# Nanobody variants against a DUF2188 protein from Cupriavidus

The nanobody covers one face of a helix in the Cupriavidus DUF2188 domain-containing protein, along with neighbouring strands and the C-terminal loop. This surface mixes aliphatic and aromatic side chains with polar and charged ones.

Target sequence: MTAPNIHVVLTAHNGWAVEVEGTDGATSHYPSLLEAVAAGEQKARLDGVELFIHGEDGAVRRHHDFRAKD

Starting nanobody: QVQLVESGGGMVQPGGSLRLSCAASGFTFSRYMMSWVRRAPGKGPEWVSYIDSGGDLTDYADSVKGRFTISRDNAKNTLYLQMNSLKPEDTALYYCARVIAADGKLAFDIWGQGTQVTVSS

The predicted pose of the binder on its target:
């Protein structure tokens, strides 16, 4: 079983959120893209999943693969 | 043993350039956001720049924007800081630091020993 992937997205208030893929509510909010990316990277690393970083237009701009090999 | 080792510091005239390097070992470097932090004589730490794990997303303190460039080579486990147009106020001990997220903010859990940069007229 694999944990859900992680997304970093722009929010309506010019902040950024870290969202858990396949859920409707597990978000944390950050004032800057770099803070959201640091949090998203950390969660994806701990969970061993992929991180998708979205631009202001909603398109995935960056993808980081934290799936560890045992 | 997690380790960060800075190098490339030295004495330089105002307007000069230096390139700092930071060699990482003991952890999967490509999975961590990294930072340069400096400490001027008699002052506390001042962050200089951040770079995401992939090397594509960067940010800089206002005091160095346009003059400093952070980069990384994940194949060589090395972080860089290209410093151009150096000023006396850039004189400091420069540290490489591994970034973590703590309480919704950036924090540093691993530091190097630092490399001295001295800019004197």
């Amino acid at each position: 079983m694999t944990a859900p992937n992680i997304h970093v997205v722009l929010t309506a208030h010019n902040g950024w959120a870290v969202e858990v893929e396949g859920t409707d509510g597990a978000t944390s909010h950050y004032p800057s893209l770099l803070e959201a990316v640091a949090a998203g990277e950390q969660k994806a690393r701990l969970d061993g999943v992929e991180l998708f970083i979205h631009g202001e237009d909603g398109a995935v701009r960056r993808h980081h693969d934290f799936r560890a090999k045992d | 043993q997690v380790q960060l080792v800075e190098s490339g510091g030295g004495m330089v005239q105002p307007g000069g350039s230096l390139r700092l390097s930071c060699a990482a070992s003991g952890f999967t470097f490509s999975r961590y956001m990294m930072s340069w932090v400096r400490r001027a004589p008699g002052k506390g730490p001042e962050w200089v720049s951040y770079i995401d794990s992939g090397g594509d997303l960067t940010d800089y303190a206002d005091s160095v924007k346009g003059r400093f460039t952070i980069s990384r080579d994940n194949a060589k486990n090395t972080l860089y800081l290209q410093m151009n147009s150096l000023k006396p106020e850039d004189t400091a001990l420069y540290y490489c630091a591994r970034v973590i997220a703590a309480d919704g903010k950036l924090a540093f859990d691993i530091w190097g020993q630092g490399t001295q940069v001295t800019v004197s007229s």

All structures and binding outcomes here are computed predictions, with no experimental measurements behind them. Residues are numbered sequentially along each chain, not by an antibody scheme. Every edit is made to the binder, on the running best.

## 1. Y32N

Binder Tyr32, in CDR1, rests against target Arg45. For the binder carrying Y32N, predicted association is strongly disfavored relative to the starting design. No reliable complex emerges, possibly because asparagine lacks a broad ring to lay against the arginine.

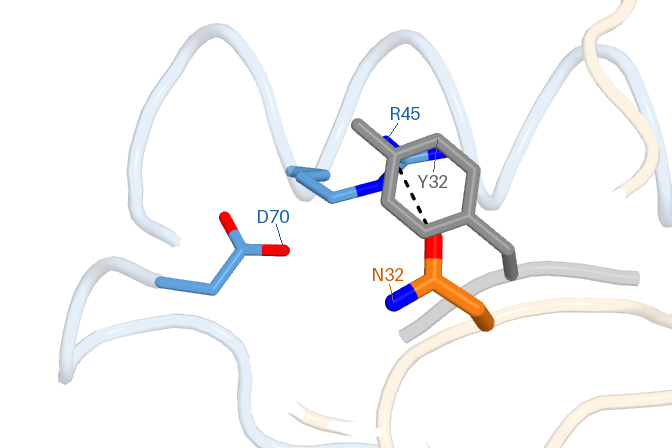
Y32N near target Arg45 and Asp70, with the old side chain gray, the new one orange and target residues blue. Only one of the repeated predictions is pictured each time, with dashes for its possible hydrogen bonds; the text goes by what most predictions agree on, which may be fewer bonds.

## 2. S53N and L57I

In CDR2, Ser53 hydrogen-bonds to target Glu41 through backbone and side chain, while Leu57 touches target Leu33, Leu34 and Val37. In the calculations, S53N with L57I appears to compromise binding severely. The binder has no dependable placement, and neither edit can be singled out.

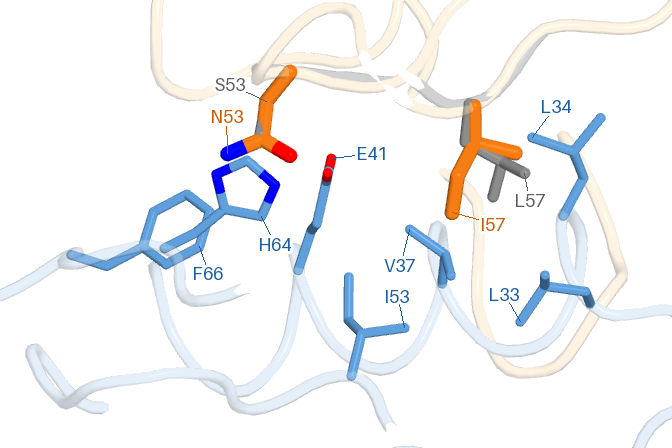
S53N and L57I, superposed on the earlier pose, near target Leu33, Leu34, Val37 and Glu41.

## 3. Y32R and S53Y

Binder Tyr32 and Ser53 contact target Arg45 and Glu41, respectively. Y32R with S53Y makes predicted binding much weaker. The bound geometry is uncertain, but charge repulsion at target Arg45 and crowding at Glu41 are both plausible.

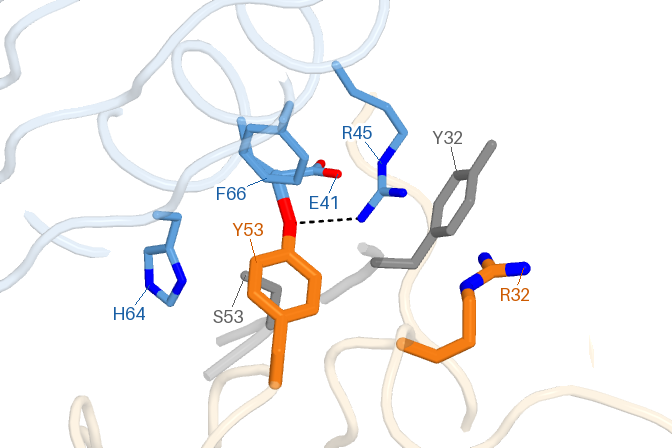
Y32R and S53Y near target Glu41, Arg45, His64 and Phe66.

## 4. D59Y

Binder Asp59, in CDR2, only grazes target Leu34. Where D59Y is made, modelled affinity climbs, and this variant becomes the running best. Tyr59 packs against that leucine, whose nonpolar side chain probably suits a ring better than a carboxylate. Elsewhere, binder Leu57 trades its helix contacts for target Ile53, and binder Leu106 gains target Ala38.

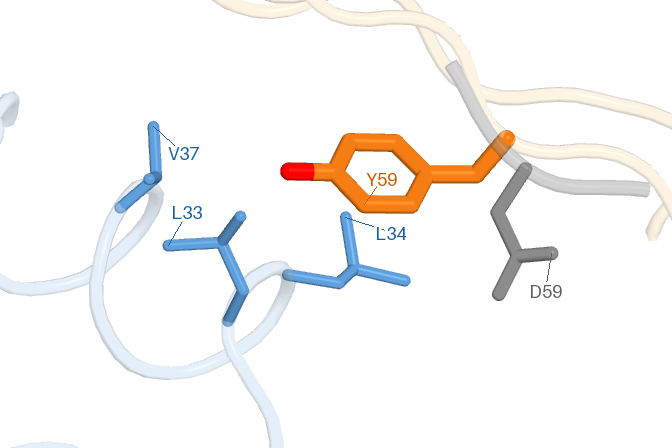
D59Y near target Leu33, Leu34 and Val37.

## 5. D52Y and A101R

Binder Asp52, in CDR2, hydrogen-bonds to target His64 and lies near the like-charged Glu41. In CDR3, Ala101 touches target Ala39 and Gln42, making a backbone hydrogen bond to the latter. The prediction for D52Y with A101R is probably a large loss in affinity. No convincing complex forms in the model; arginine may be too large so near the helix, though its effect is not isolated.

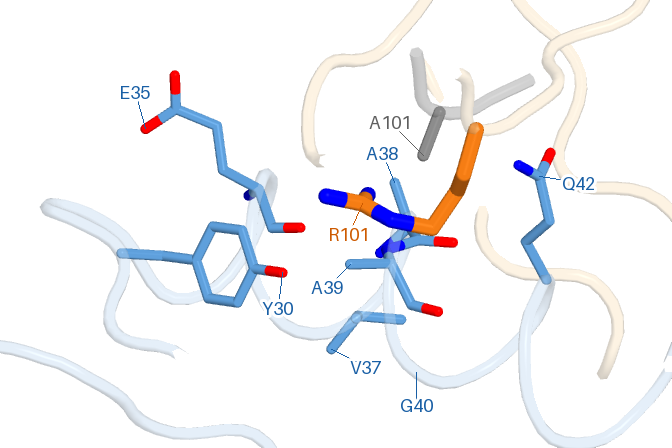
A101R, superposed on the earlier pose, near target Ala38, Ala39 and Gln42.

## 6. L57I and G104S

Binder Leu57 now touches target Ile53, while Gly104 in CDR3 skims target Tyr30 and Glu35. With L57I and G104S, computed association is disfavored relative to the running best. Ile57 reaches target Leu33, Ile53 and Arg62, and Ser104 meets target Tyr30. These added contacts do not explain the loss.

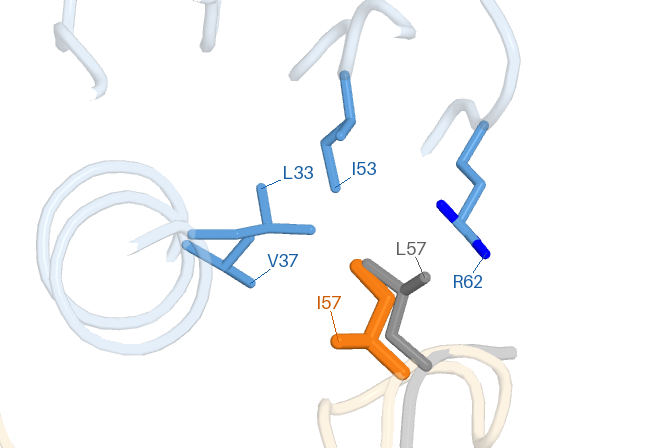
L57I near target Leu33, Val37, Ile53 and Arg62.

## 7. L106Y

Binder Leu106, in CDR3, lies against target Leu34, Glu35 and Ala38. In the model, L106Y appears to compromise binding badly. No trustworthy pose results, perhaps because the longer, rigid tyrosine cannot fit against the helix.

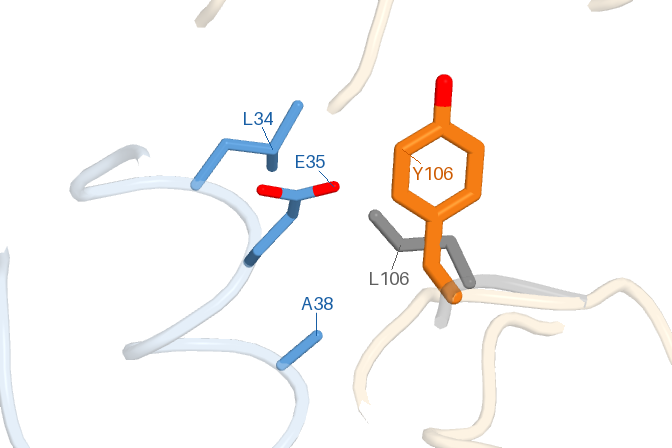
L106Y near target Leu34, Glu35 and Ala38.

## 8. M33V and Y59M

Binder Met33, in CDR1, spans target Leu34, Val37 and Ala38, and binder Tyr59 shares the leucine. M33V with Y59M makes predicted binding weaker. Met59 keeps its contact, but Val33 reaches only target Ala38, suggesting poorer coverage of the helix. Other contacts also shift, with binder Arg31 losing a hydrogen bond to target Ala68.

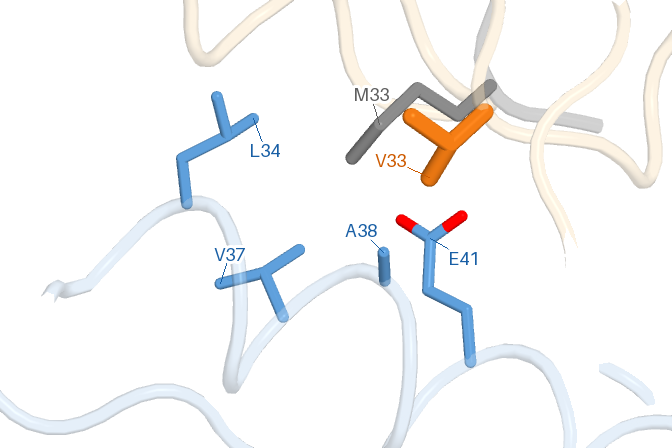
M33V near target Leu34, Val37, Ala38 and Glu41.

## 9. T28K, M33I and Y59M

Binder Thr28, in CDR1, hydrogen-bonds to target Asp70, while binder Met33 and Tyr59 cover the patch around target Leu34. Where T28K, M33I and Y59M are made, computed affinity falls sharply. The pose is unresolved, and any attraction between lysine and aspartate seems insufficient to compensate.

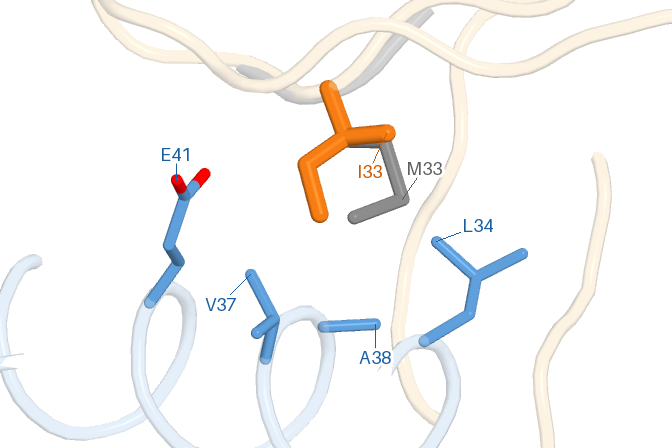
M33I near target Leu34, Val37, Ala38 and Glu41.

## 10. M33I

This variant changes only binder Met33, which contacts target Leu34, Val37 and Ala38. The computed reading of M33I is probably a large loss in affinity. Isoleucine alone is enough to leave the complex ill-defined, suggesting that this patch needs methionine's flexible, unbranched reach.

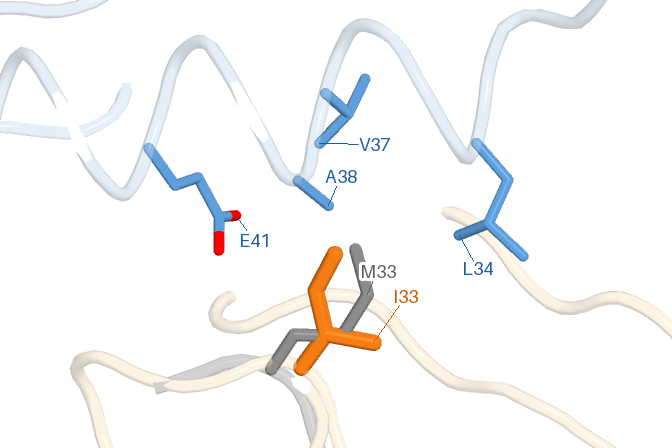
M33I alone, beside target Leu34, Val37, Ala38 and Glu41.

## 11. R31N and Y50R

Binder Arg31, in CDR1, touches target Arg45 and Phe66 and hydrogen-bonds to Arg45 and the Ala68 backbone. Binder Tyr50, in CDR2, touches target Leu34. For the binder carrying R31N and Y50R, predicted association is strongly disfavored relative to the running best. No clear binding mode remains; placing a charge against the leucine is one possible cause.

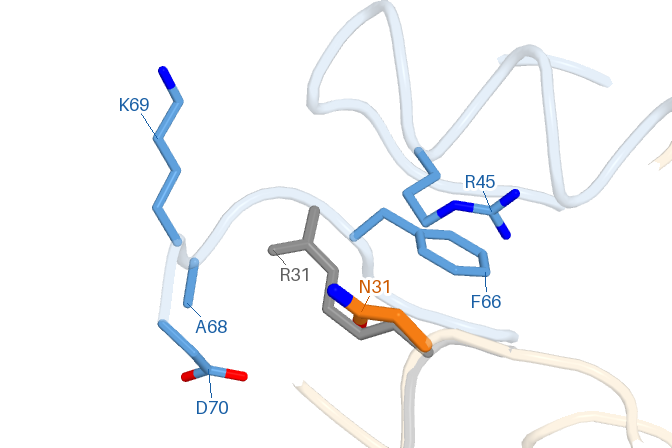
R31N, superposed on the earlier pose, near target Arg45, Phe66 and Ala68.

## 12. Y32W and A101S

Binder Tyr32 contacts target Arg45, and binder Ala101 contacts target Ala39 and Gln42. In the calculations, Y32W with A101S appears to boost binding, and both edits join D59Y in the running best. Trp32 stays against the arginine, while Ser101 touches target Ala38 and Ala39 and keeps the backbone bond to Gln42. A broader ring may improve cation–π contact, but neither edit is tested alone.

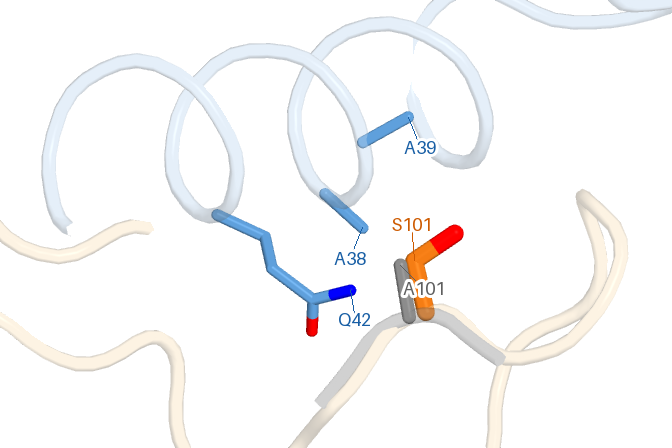
A101S near target Ala38, Ala39 and Gln42.

## 13. R31W

Binder Arg31 now lies against target Phe66 and Ala68, hydrogen-bonding to Arg45 and the Ala68 backbone. R31W makes predicted binding essentially no different and is not retained. Trp31 keeps its backbone bond to target Arg45 and packs against all three residues, which may offset the lost bond to Ala68.

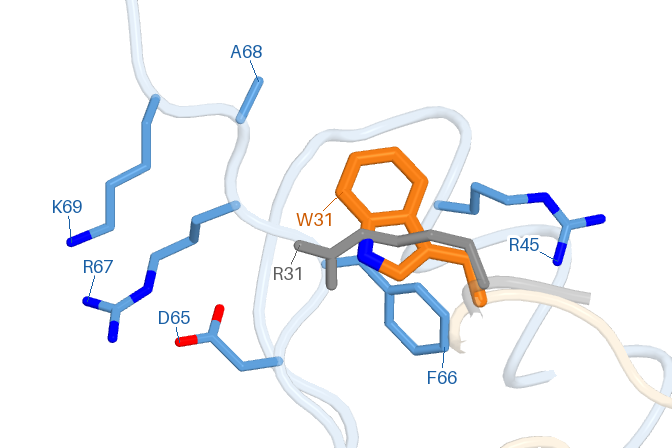
R31W near target Arg45, Phe66 and Ala68.

## 14. W32Y, M33G and S101F

Binder Trp32 meets target Arg45, binder Met33 covers the helix's nonpolar patch, and binder Ser101 contacts target Ala38, Ala39 and Gln42. Where W32Y, M33G and S101F are made, modelled affinity drops steeply. Tyr32 retains the arginine and Phe101 adds target Tyr30, but Gly33 merely brushes target Glu41. Lost methionine packing probably contributes, although the other edits may too.

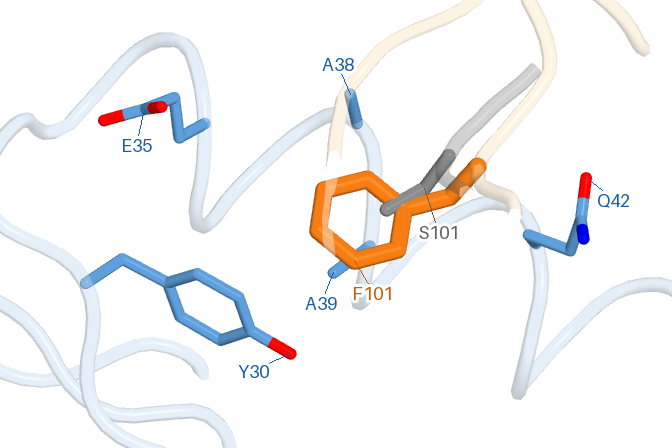
S101F near target Tyr30, Ala38, Ala39 and Gln42.

## 15. M33W, Y50F and Y59V

Binder Met33, Tyr50 and Tyr59 converge on target Leu34. The prediction for M33W, Y50F and Y59V is probably a major loss in affinity. The model settles on no credible pose despite three hydrophobic replacements, suggesting that shape matters here as well as nonpolar character.

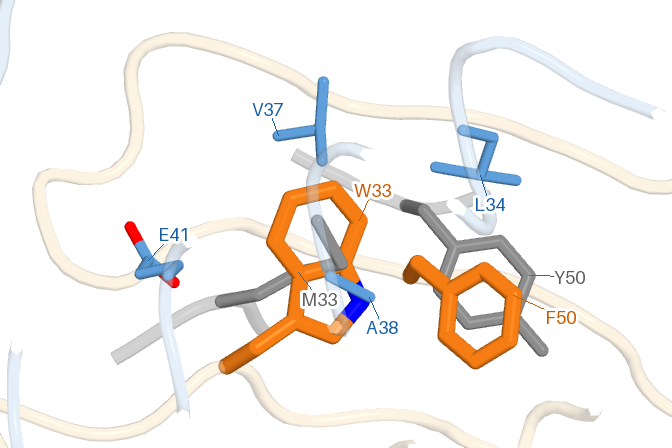
M33W and Y50F near target Leu34, Val37, Ala38 and Glu41.

## 16. R31Y

Binder Arg31 bridges target Arg45 and the loop residues Phe66 and Ala68. For the binder carrying R31Y, computed association is on par with the running best, which stays unchanged. Tyr31 loses target Ala68 but touches Arg45 and Phe66. Its backbone bond to the arginine persists, which may explain the tolerance.

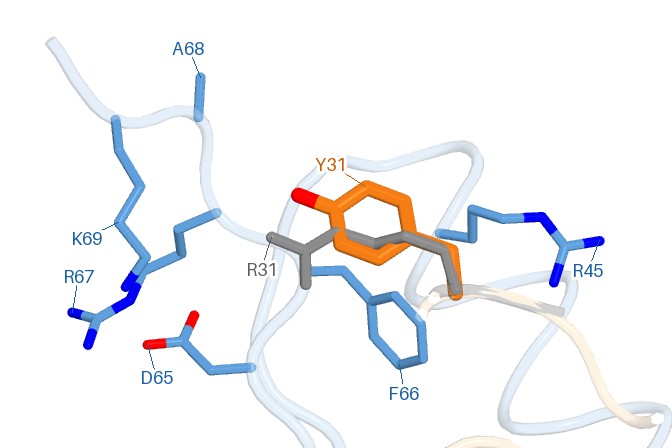
R31Y near target Arg45, Phe66 and Ala68.

## 17. M33L and S53R

Binder Met33 covers target Leu34, Val37 and Ala38, and binder Ser53 bonds to target Glu41. In the model, M33L with S53R appears to compromise binding greatly. No reliable arrangement is found, although arginine could in principle pair with the glutamate. Its bulk, leucine's branching or both may be responsible.

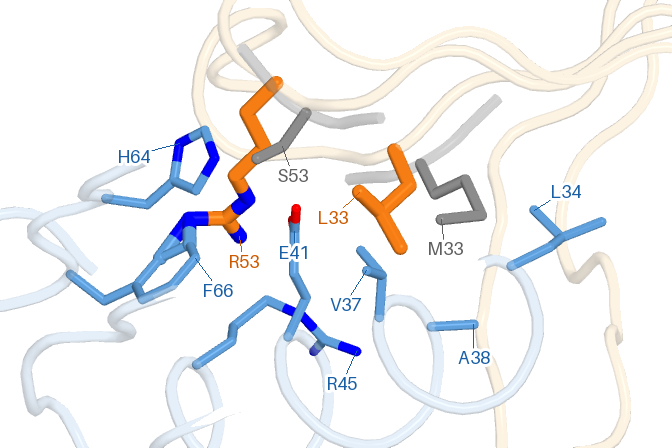
M33L and S53R near target Leu34, Val37, Ala38 and Glu41.

## 18. D52W, G54L and S101T

Binder Asp52 bonds to target His64 near the negative Glu41, binder Gly54 scarcely reaches that histidine, and binder Ser101 contacts target Ala38, Ala39 and Gln42. Together, D52W, G54L and S101T make predicted binding stronger, and all three are kept.

Trp52 packs against target Val37, Ile53, Arg62 and His64 and hydrogen-bonds to Glu41. Leu54 rests on the histidine, and Thr101 adds a side-chain bond to target Gln42. The backbone bond to target Glu41 passes from binder Ser53 to Met33, while the serine gains a bond to target His64. Replacing a repulsive charge with a large hydrogen-bond donor plausibly helps, but the gain belongs to the edits jointly.

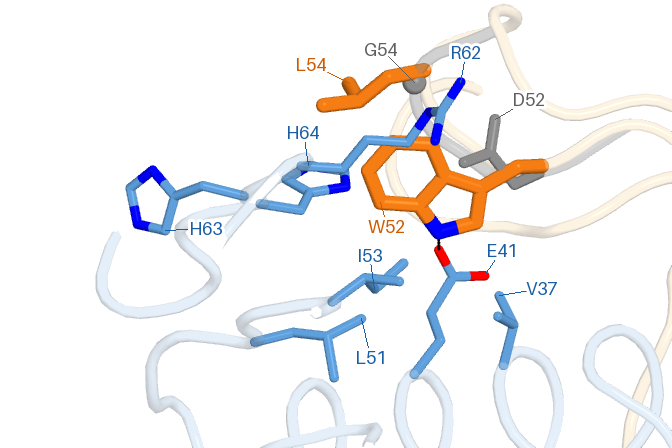
D52W and G54L near target Val37, Glu41, Ile53, Arg62 and His64.

## The resulting design

The overall best is variant 18, carrying Y32W, D52W, G54L, D59Y and A101T relative to the start. It is predicted to bind far better than the starting nanobody, with a confidently modelled interface.

Final sequence: QVQLVESGGGMVQPGGSLRLSCAASGFTFSRWMMSWVRRAPGKGPEWVSYIWSLGDLTYYADSVKGRFTISRDNAKNTLYLQMNSLKPEDTALYYCARVITADGKLAFDIWGQGTQVTVSS

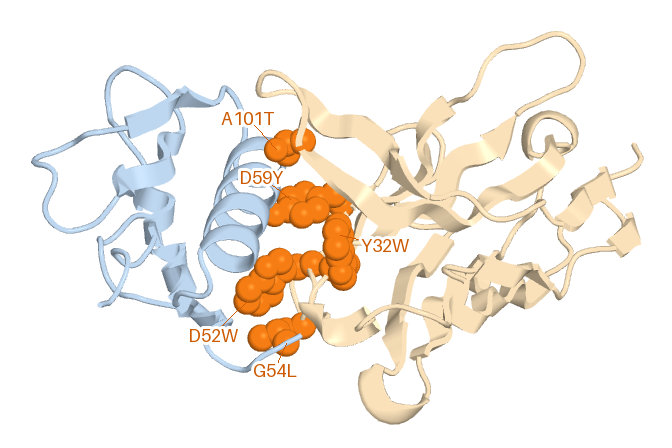
The whole final complex, with the target pale blue, the binder pale orange and side chains that differ from the start as orange spheres.

## What this target wants from a binder

The predictions favor closely fitted nonpolar cover for target Leu34, Val37 and Ala38, supplied by binder Met33, Tyr50, Tyr59 and Leu106. Single edits support methionine over isoleucine at 33, tyrosine over aspartate at 59 and leucine over tyrosine at 106.

Toward the strands, they favor binder Trp52 and Leu54, introduced together with Thr101, and a small hydrogen-bonding Ser53 facing target Glu41 and His64. In the final model, binder Asp56 also forms a salt bridge with target Arg62, and binder Thr28 bonds to target Asp70. Target Arg45 appears to prefer an aromatic at binder position 32, whereas position 31 accepts arginine, tryptophan or tyrosine. Small residues such as serine or threonine suit binder position 101, beside target Ala38, Ala39 and Gln42.

The predictions argue against replacing binder Met33, removing the ring at 32 or placing tyrosine at 106. Larger residues at 53, and arginine or phenylalanine at 101, also look unfavorable, though that evidence comes only from combined edits.